Side-chain swaps in an antibody against a dioxygenase LigA domain protein

The target is a bacterial extradiol ring-cleavage dioxygenase LigAB LigA subunit domain-containing protein.

Target sequence: MTDIDKALLDPTSVFKTPEDVLKAHDLTREQKIEILRRWEYDARELQVADDESMTGGSNNLLQRVLESLSALGYVPDPDKEPPTMQG

Starting antibody Fv, with heavy (HC) and light (LC) chains each numbered sequentially: VH: EVQLVESGGGLVQPGRSLRLSCTASGFTFRKALMSWVRQAPGKGLEWVAEILKQGSITHTEYAESVKGRFTISRDDSKSIVYLQMNSLRTEDTALYYCTRIQLITDVSTGGYYFAMDVWGKGTTVTVSS VL: DIQMTQSPSSVSASVGDRVTITCRASQSLGSSLNWYQQKPGKAPKLLIYAASRLQSGVPSRFSGSGSGTDFTLTISSLQPEDFASYFCQQIDYPPITFGGGTKVEME

Computed backbone of the complex, before any changes:
Amino acid sequence: MTDIDKALLDPTSVFKTPEDVLKAHDLTREQKIEILRRWEYDARELQVADDESMTGGSNNLLQRVLESLSALGYVPDPDKEPPTMQG
Amino acid sequence: EVQLVESGGGLVQPGRSLRLSCTASGFTFRKALMSWVRQAPGKGLEWVAEILKQGSITHTEYAESVKGRFTISRDDSKSIVYLQMNSLRTEDTALYYCTRIQLITDVSTGGYYFAMDVWGKGTTVTVSS
Amino acid sequence: DIQMTQSPSSVSASVGDRVTITCRASQSLGSSLNWYQQKPGKAPKLLIYAASRLQSGVPSRFSGSGSGTDFTLTISSLQPEDFASYFCQQIDYPPITFGGGTKVEME
């Protein structure tokens, strides 16, 4: 059984990958979006730090989170990364 | 205009197979969560299957009554959803609708809601000896 | 699985009548309940989402209420085009489930 409160606080403490959130059968669609939105926030914070250190790899995480949100029909925040075609 | 058009229905004998197609237009198909819902003559609505895409990976779910016999798939280049129906039974006789599951954000509460906002006209499958 | 119990199964009504349809879920849905209208020979049409939000183009005589397990669809003054079947739906927890339907027919 998924610890929703723990997942919302720190998604990586509950899920190994963003895809695992989509596969969780004990979550509502809304809970999946909320967890992935928190994960997006965390991933963007990590990407800022990585850009300053010039490391690769962290942008794969953000992309996977955004793809998982997109699979649920979520439109990313246009103020930060406006989509070219989101409807 | 957003449209879903189903095809491939027909009359088949029990134990045979059919493949239904649903052609979509008027929206970004590759991002859409798609589903099949069926309605037996004079009966209510029964969800059959859904398919969502996450990058290059697809995720599927099935009603228990069709699990192992039906396969939902999609071709994003053609904007088509398929329903492969194997080992058909008389209780599979129904009008089959293709539908889109849409995320709707409630601005007043910030909540996320889902609904089947677009339906095709359906295609009829009759399974009879 | 979440069972959706809809009542009544049918109602005979006249133009101008107030019609009330109820839907009960076997577990709490919060406000995540949808209503669909299906006219004879036609595909279902989304009427209400999130228990009480009218889909674009739906007349204001339709309203939805409720939360948790008990939900109501109301037609305040029945019109000739409202004779149809109505279905509630939960979509949050796979498998997606519908109520058994309510047929509103002319008296």
């Amino acid at each position: 059984m998924t610890d929703i409160d723990k997942a919302l606080l720190d998604p990586t403490s509950v899920f190994k990958t963003p895809e695992d959130v989509l596969k969780a059968h004990d979550l509502t669609r809304e809970q999946k979006i909320e967890i992935l939105r928190r994960w997006e926030y965390d991933a963007r914070e990590l990407q800022v730090a990585d850009d300053e250190s010039m490391t690769g790899g962290s942008n794969n995480l953000l992309q996977r989170v955004l793809e998982s949100l997109s699979a649920l029909g979520y439109v990313p925040d246009p103020d930060k990364e406006p989509p070219t075609m989101q409807g | 205009e957003v449209q879903l058009v189903e095809s491939g229905g027909g009359l088949v004998q029990p134990g045979r197979s059919l493949r239904l197609s649903c052609t979509a237009s008027g929206f970004t198909f590759r991002k859409a969560l798609m589903s099949w819902v069926r309605q037996a003559p004079g009966k209510g609505l029964e969800w059959v299957a859904e398919i969502l895409k996450q990058g290059s990976i697809t995720h599927t779910e099935y009603a228990e009554s069709v699990k192992g016999r039906f396969t939902i798939s999609r071709d994003d280049s053609k904007s088509i959803v398929y329903l492969q129906m194997n080992s058909l039974r008389t209780e599979d006789t129904a009008l089959y609708y293709c539908t889109r599951i849409q995320l709707i954000t409630d601005v007043s509460t910030g909540g996320y809601y889902f609904a089947m906002d677009v339906w095709g006209k359906g295609t009829t499958v009759t399974v009879s000896s | 699985d979440i069972q959706m119990t809809q009542s009544p199964s049918s109602v005979s009504a006249s133009v101008g009548d107030r019609v009330t349809i109820t839907c009960r879920a076997s577990q709490s849905l919060g406000s995540s309940l949808n209503w669909y209208q299906q006219k004879p020979g036609k595909a279902p049409k989304l009427l209400i989402y999130a228990a009480s939000r009218l889909q674009s183009g739906v007349p204001s005589r339709f309203s939805g209420s409720g939360s948790g397990t008990d939900f109501t669809l109301t037609i305040s003054s029945l019109q000739p085009e409202d004779f149809a079947s109505y279905f509630c739906q939960q979509i949050d927890y796979p498998p997606i489930t519908f109520g058994g339907g309510t047929k509103v027919e002319m008296e």

Every structure and binding outcome here is a computed prediction, and none comes from an experiment.

1. HC G111 grazes target E30, and LC I96 grazes target R29. Are the swaps HC G111R and LC I96V together a gain or a loss for binding? A predicted gain, and both are carried forward. The arginine rests against E30 and forms a salt bridge, while the valine still only grazes R29. The charge pair is the likelier cause, although the antibody also shifts, moving HC Q54 away from target E19 and L22 and onto S70.

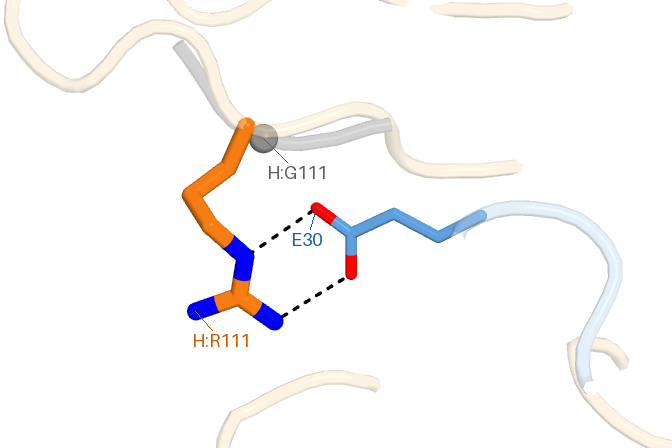
HC G111R beside target E30, with the old side chain gray, the new one orange and the target blue. Dashes in these pictures mark polar contacts in a single prediction; only those that persist from model to model count as bonds in the text.

2. HC R111 pairs with target E30, while HC Y112 lies against target E30, I33 and Y74 and hydrogen-bonds to E30 and R37. True or false: HC R111I with HC Y112T binds less tightly than the best design so far? True, predicted binding is far weaker. No reliable bound arrangement emerges. Losing a salt bridge and a well-connected ring at once probably explains it, but their shares cannot be separated.

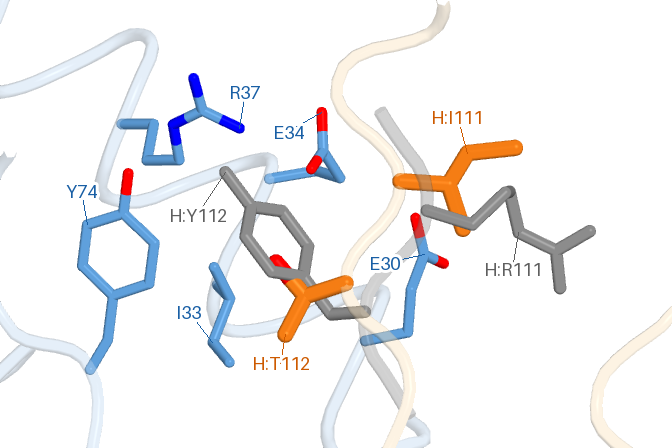
HC R111I and HC Y112T with target E30, I33, E34, R37 and Y74.

3. Does HC R111K, which replaces the arginine paired with target E30, weaken the interaction? Yes, the modelled interaction weakens. Lysine hardly reaches E30, and neighboring HC Y112 loses its backbone hydrogen bond to that residue. Positive charge alone seems insufficient, perhaps because the pairing needs arginine's longer reach and broad, flat tip.

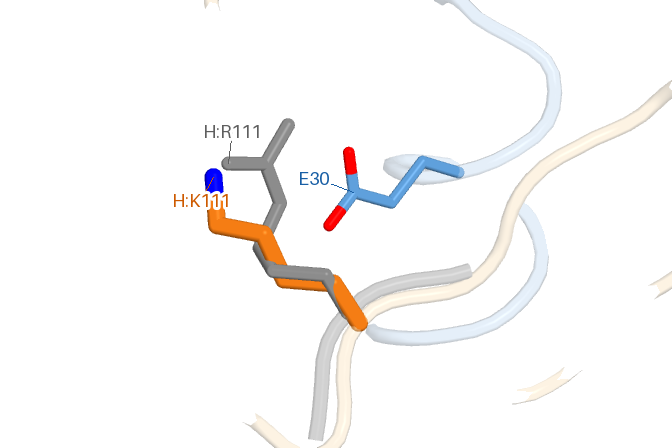
HC R111K beside target E30.

4. HC Q54F replaces a glutamine touching target S70, and HC Y112S replaces the tyrosine contacting target E30, I33, R37 and Y74. If the budget covers only designs that improve binding, does this one qualify? It doesn't; computed binding drops sharply. The antibody cannot be placed with confidence. Serine probably cannot cover the tyrosine's patch, and phenylalanine may crowd its own site.

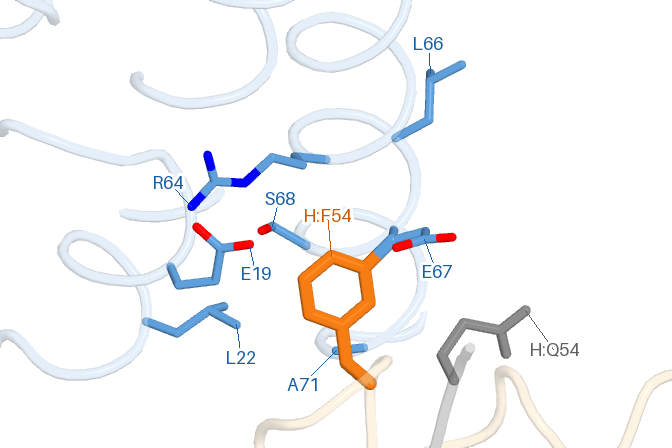
HC Q54F among target E19, L22, E67, S68 and A71.

5. HC L52 rests on target A71, and HC Y112 spans target E30, I33, R37 and Y74. With HC L52S and HC Y112G, does the antibody become less sticky? Yes, it is predicted to be less sticky. Serine stays against A71 and hydrogen-bonds to its backbone, but glycine keeps only a faint touch on E30. The missing ring probably costs more than the new bond returns.

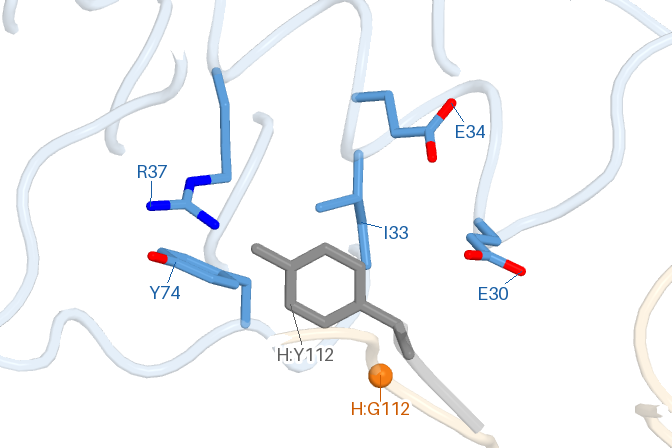
HC Y112G with target E30, I33, E34, R37 and Y74.

6. HC V107 skims target K80, and LC P94 sits against target R29. A quick check on HC V107R with LC P94I: gain, loss or wash? A large predicted gain, making this the best design so far. The arginine forms a salt bridge with target D77, and the isoleucine meets target H25, as does HC E61. Reaching another acidic residue plausibly helps, though neither swap is tested alone.

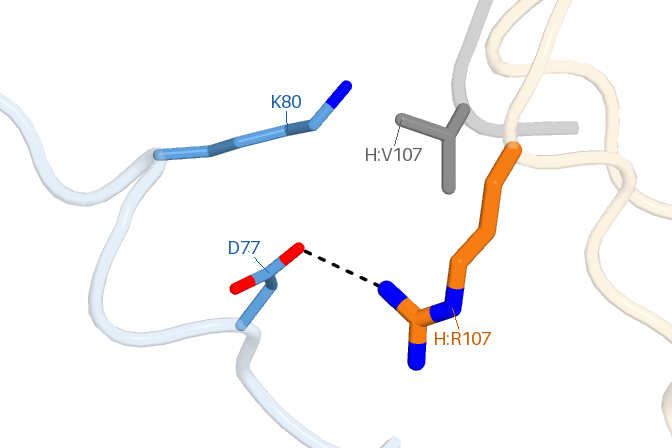
HC V107R near target D77 and K80.

7. HC G55 lightly touches target E67, and LC I91 hydrogen-bonds through its backbone to target R29. Would you call HC G55K with LC I91W a gain or a loss? A heavy loss, by prediction. There is no trustworthy complex to inspect. Bulky tryptophan may disturb the fit around R29, or the HC loop may need glycine's flexibility.

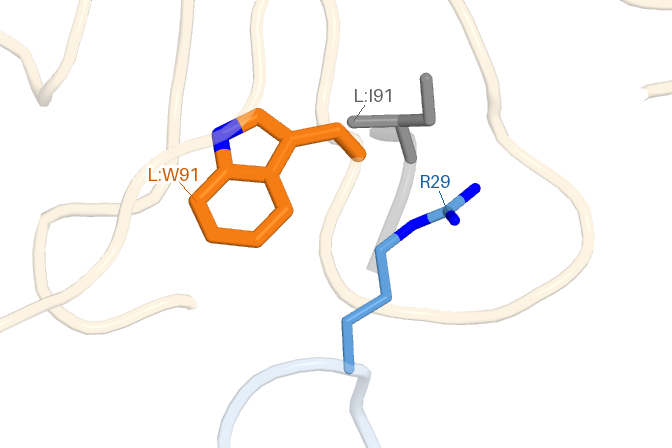
LC I91W beside target R29.

8. HC F114 leans on target R29 and I33. True or false: HC F114H loosens binding relative to the best design so far? False; computed binding is roughly equal, and phenylalanine stays. Histidine keeps the R29 contact, gives up I33 and hydrogen-bonds to the backbone of target L72. The polar gain may offset the lost hydrophobic contact.

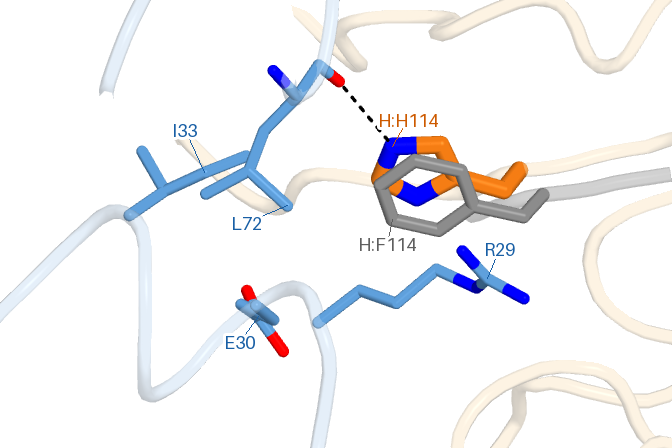
HC F114H with target R29, E30, I33 and L72.

9. HC H59 lies against target L22 and K23. Does HC H59M weaken the interaction? No, the modelled interaction is essentially unaffected, and the swap is not kept. Methionine touches the same residues, which suggests that covering this surface does not require histidine's particular chemistry.

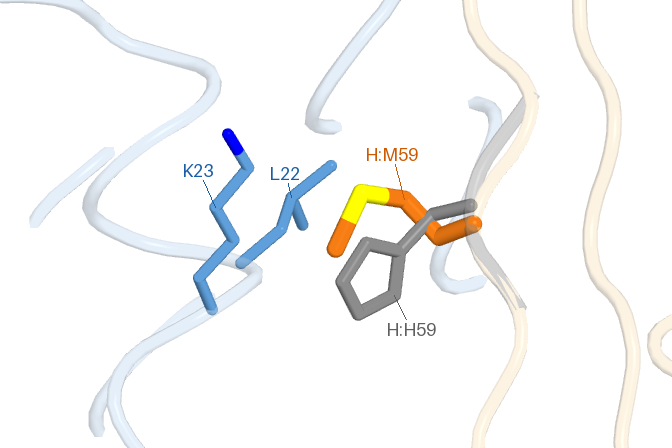
HC H59M beside target L22 and K23.

10. LC I91E changes a residue whose backbone bonds to target R29. Would it earn a place on a budget reserved for better binders? It wouldn't; predicted binding falls steeply. The backbone bond survives and contacts elsewhere reshuffle, which does not readily explain so large a loss. Possibly the acid is poorly solvated here, or is repelled by HC E50, which pairs with R29.

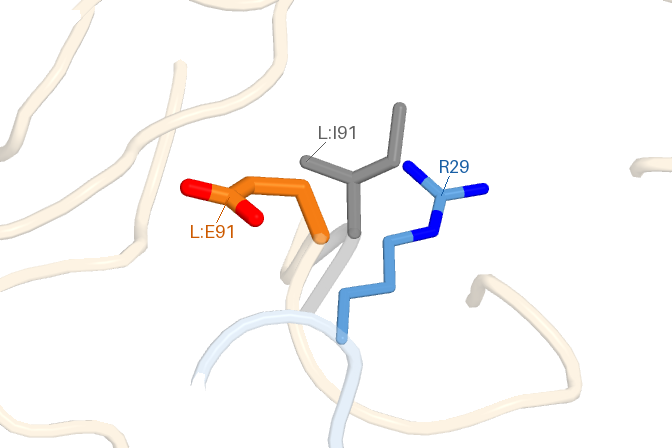
LC I91E beside target R29, with the old binder overlaid on the new pose.

11. HC L33 just reaches target R29, and HC Q54 rests on target S70 and A71. Do HC L33Y and HC Q54K make the antibody less sticky? Yes, far less sticky in the prediction. Tyrosine hydrogen-bonds to R29 and touches target L72, but lysine finds no lasting partner. The lost glutamine contacts may be responsible, or the tyrosine may crowd the groups around R29.

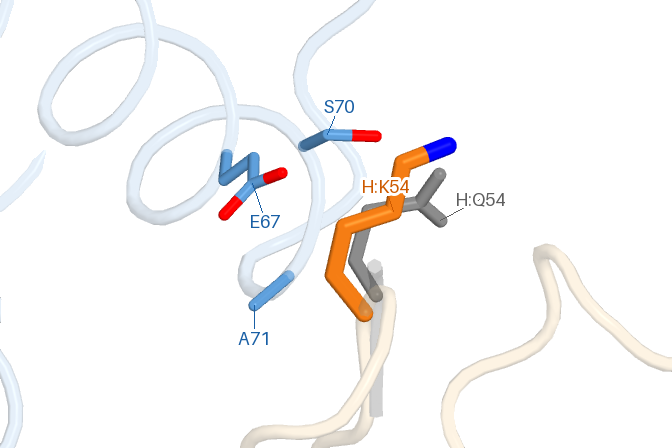
HC Q54K with target E67, S70 and A71.

12. HC H59F replaces the histidine on target L22 and K23. Gain, loss or wash? A predicted wash, so histidine stays. Phenylalanine keeps those contacts and adds target E19, while HC Q54 trades target S70 for E19 and L22, and HC S56 and HC I57 lose contacts with target E67. The gains and losses appear to cancel.

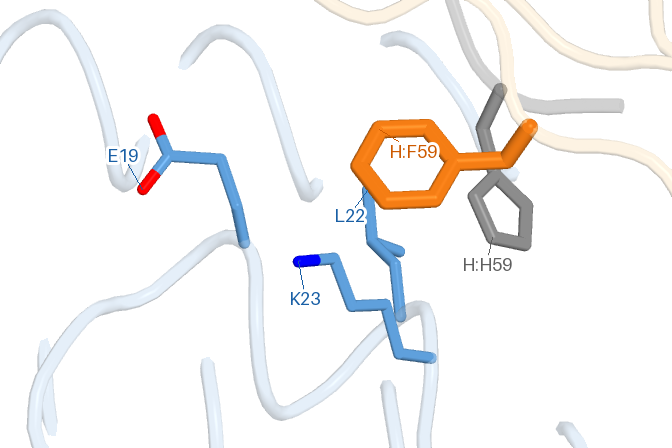
HC H59F with target E19, L22 and K23.

13. LC D92 touches target T28 and shares a backbone-to-backbone hydrogen bond with target R29. In your view, is LC D92N a gain or a loss? A computed gain, and it joins the best design so far. Asparagine keeps those contacts and adds a hydrogen bond to the backbone of target E30. Removing a negative charge near that glutamate, with little change in shape, probably helps too.

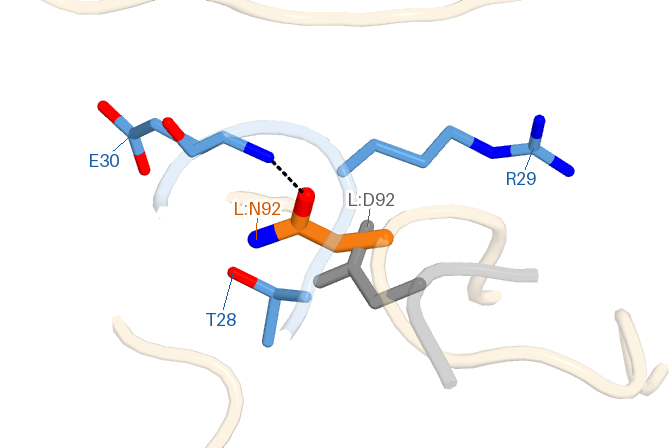
LC D92N with target T28, R29 and E30.

14. HC Q54 now contacts target E67, S70 and A71, and HC F114 contacts target R29 and I33. True or false: HC Q54L with HC F114Y binds less tightly? True, it is expected to bind less tightly. Tyrosine keeps the ring's contacts and bonds to the backbone of target L72, whereas leucine retains only S70. That points tentatively to the glutamine swap.

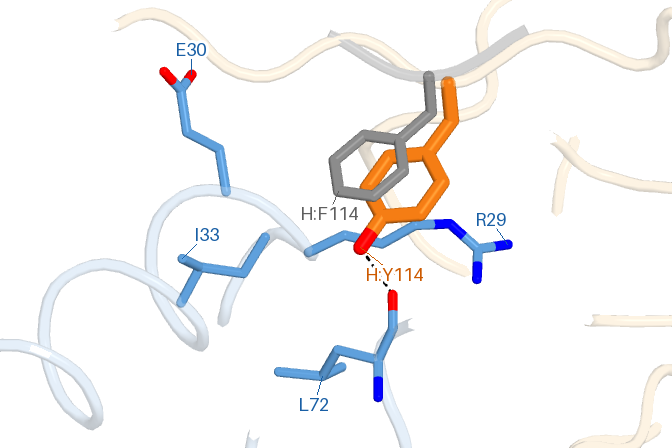
HC F114Y with target R29, E30, I33 and L72.

15. HC L52 sits on target A71, and HC G55 brushes target E67. Does HC L52I with HC G55R weaken the interaction? Yes, the predicted interaction weakens. Isoleucine still meets A71 and arginine forms a salt bridge with E67, but HC Q54 loses its E67 contact. Replacing glycine or moving leucine's branch point may strain the loop more than the bridge repays.

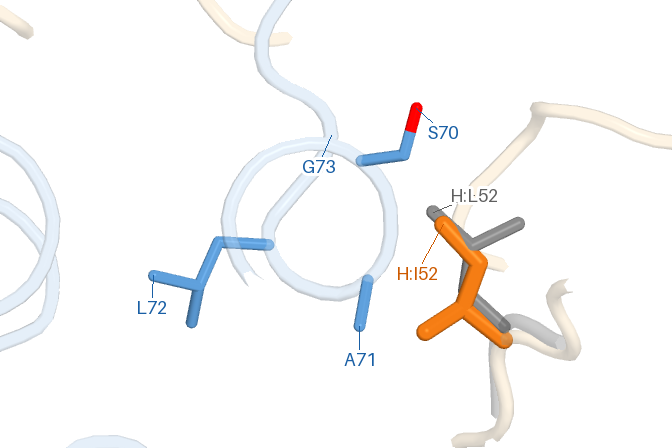
HC L52I with target S70, A71, L72 and G73.

16. HC T109 has no stable target contact, and LC I94 now rests on target R29. If only improved binding justifies the expense, does HC T109E with LC I94L qualify? It doesn't; computed binding is flat, and neither swap is kept. Glutamate also finds no partner, and leucine preserves the R29 contact, so the target probably meets much the same surface.

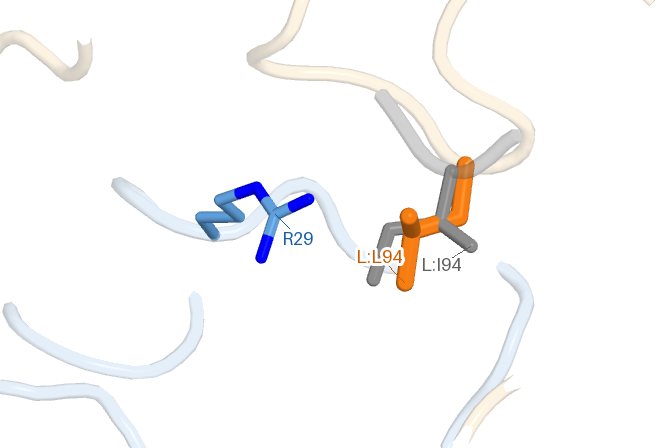
LC I94L beside target R29.

The best design overall is design 13, which carries HC V107R, HC G111R, LC D92N, LC P94I and LC I96V and is predicted to bind far better than the start: VH: EVQLVESGGGLVQPGRSLRLSCTASGFTFRKALMSWVRQAPGKGLEWVAEILKQGSITHTEYAESVKGRFTISRDDSKSIVYLQMNSLRTEDTALYYCTRIQLITDRSTGRYYFAMDVWGKGTTVTVSS VL: DIQMTQSPSSVSASVGDRVTITCRASQSLGSSLNWYQQKPGKAPKLLIYAASRLQSGVPSRFSGSGSGTDFTLTISSLQPEDFASYFCQQINYIPVTFGGGTKVEME

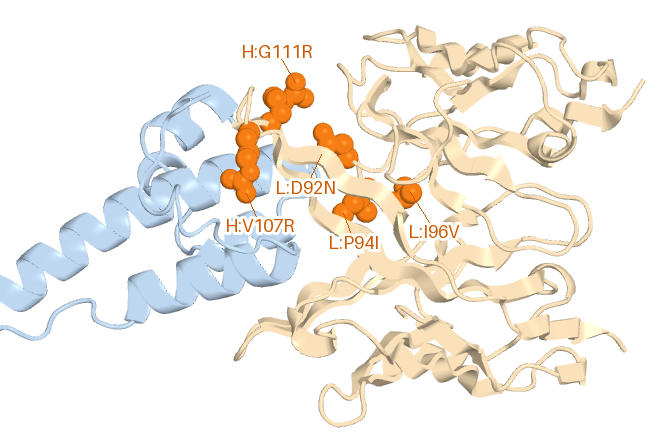
The final complex, with the target pale blue, the antibody pale orange and side chains that differ from the start as orange spheres.

The predictions favor a binder that surrounds target R29, using an acid at HC E50, a ring at HC F114 and backbone hydrogen bonds from LC I91 and LC N92, where a neutral amide beats an acid. Alongside, HC L103 and aromatic HC Y112 cover target I33 and Y74. They also favor arginines facing target acids: HC R111 at E30, where lysine falls short, and probably HC R107 at D77. HC L52, HC Q54 and HC I57 cover the target helix around E67 and A71. There is latitude for methionine or phenylalanine at HC 59, histidine at HC 114 and apparently leucine at LC 94.

The predictions argue against glutamate at LC 91. Designs that shrink HC Y112, replace HC Q54, put a long basic side chain at HC G55 or put tryptophan at LC 91 also fare worse, though each carries a second swap. An added salt bridge or hydrogen bond does not ensure better predicted binding when existing contacts are lost along with it.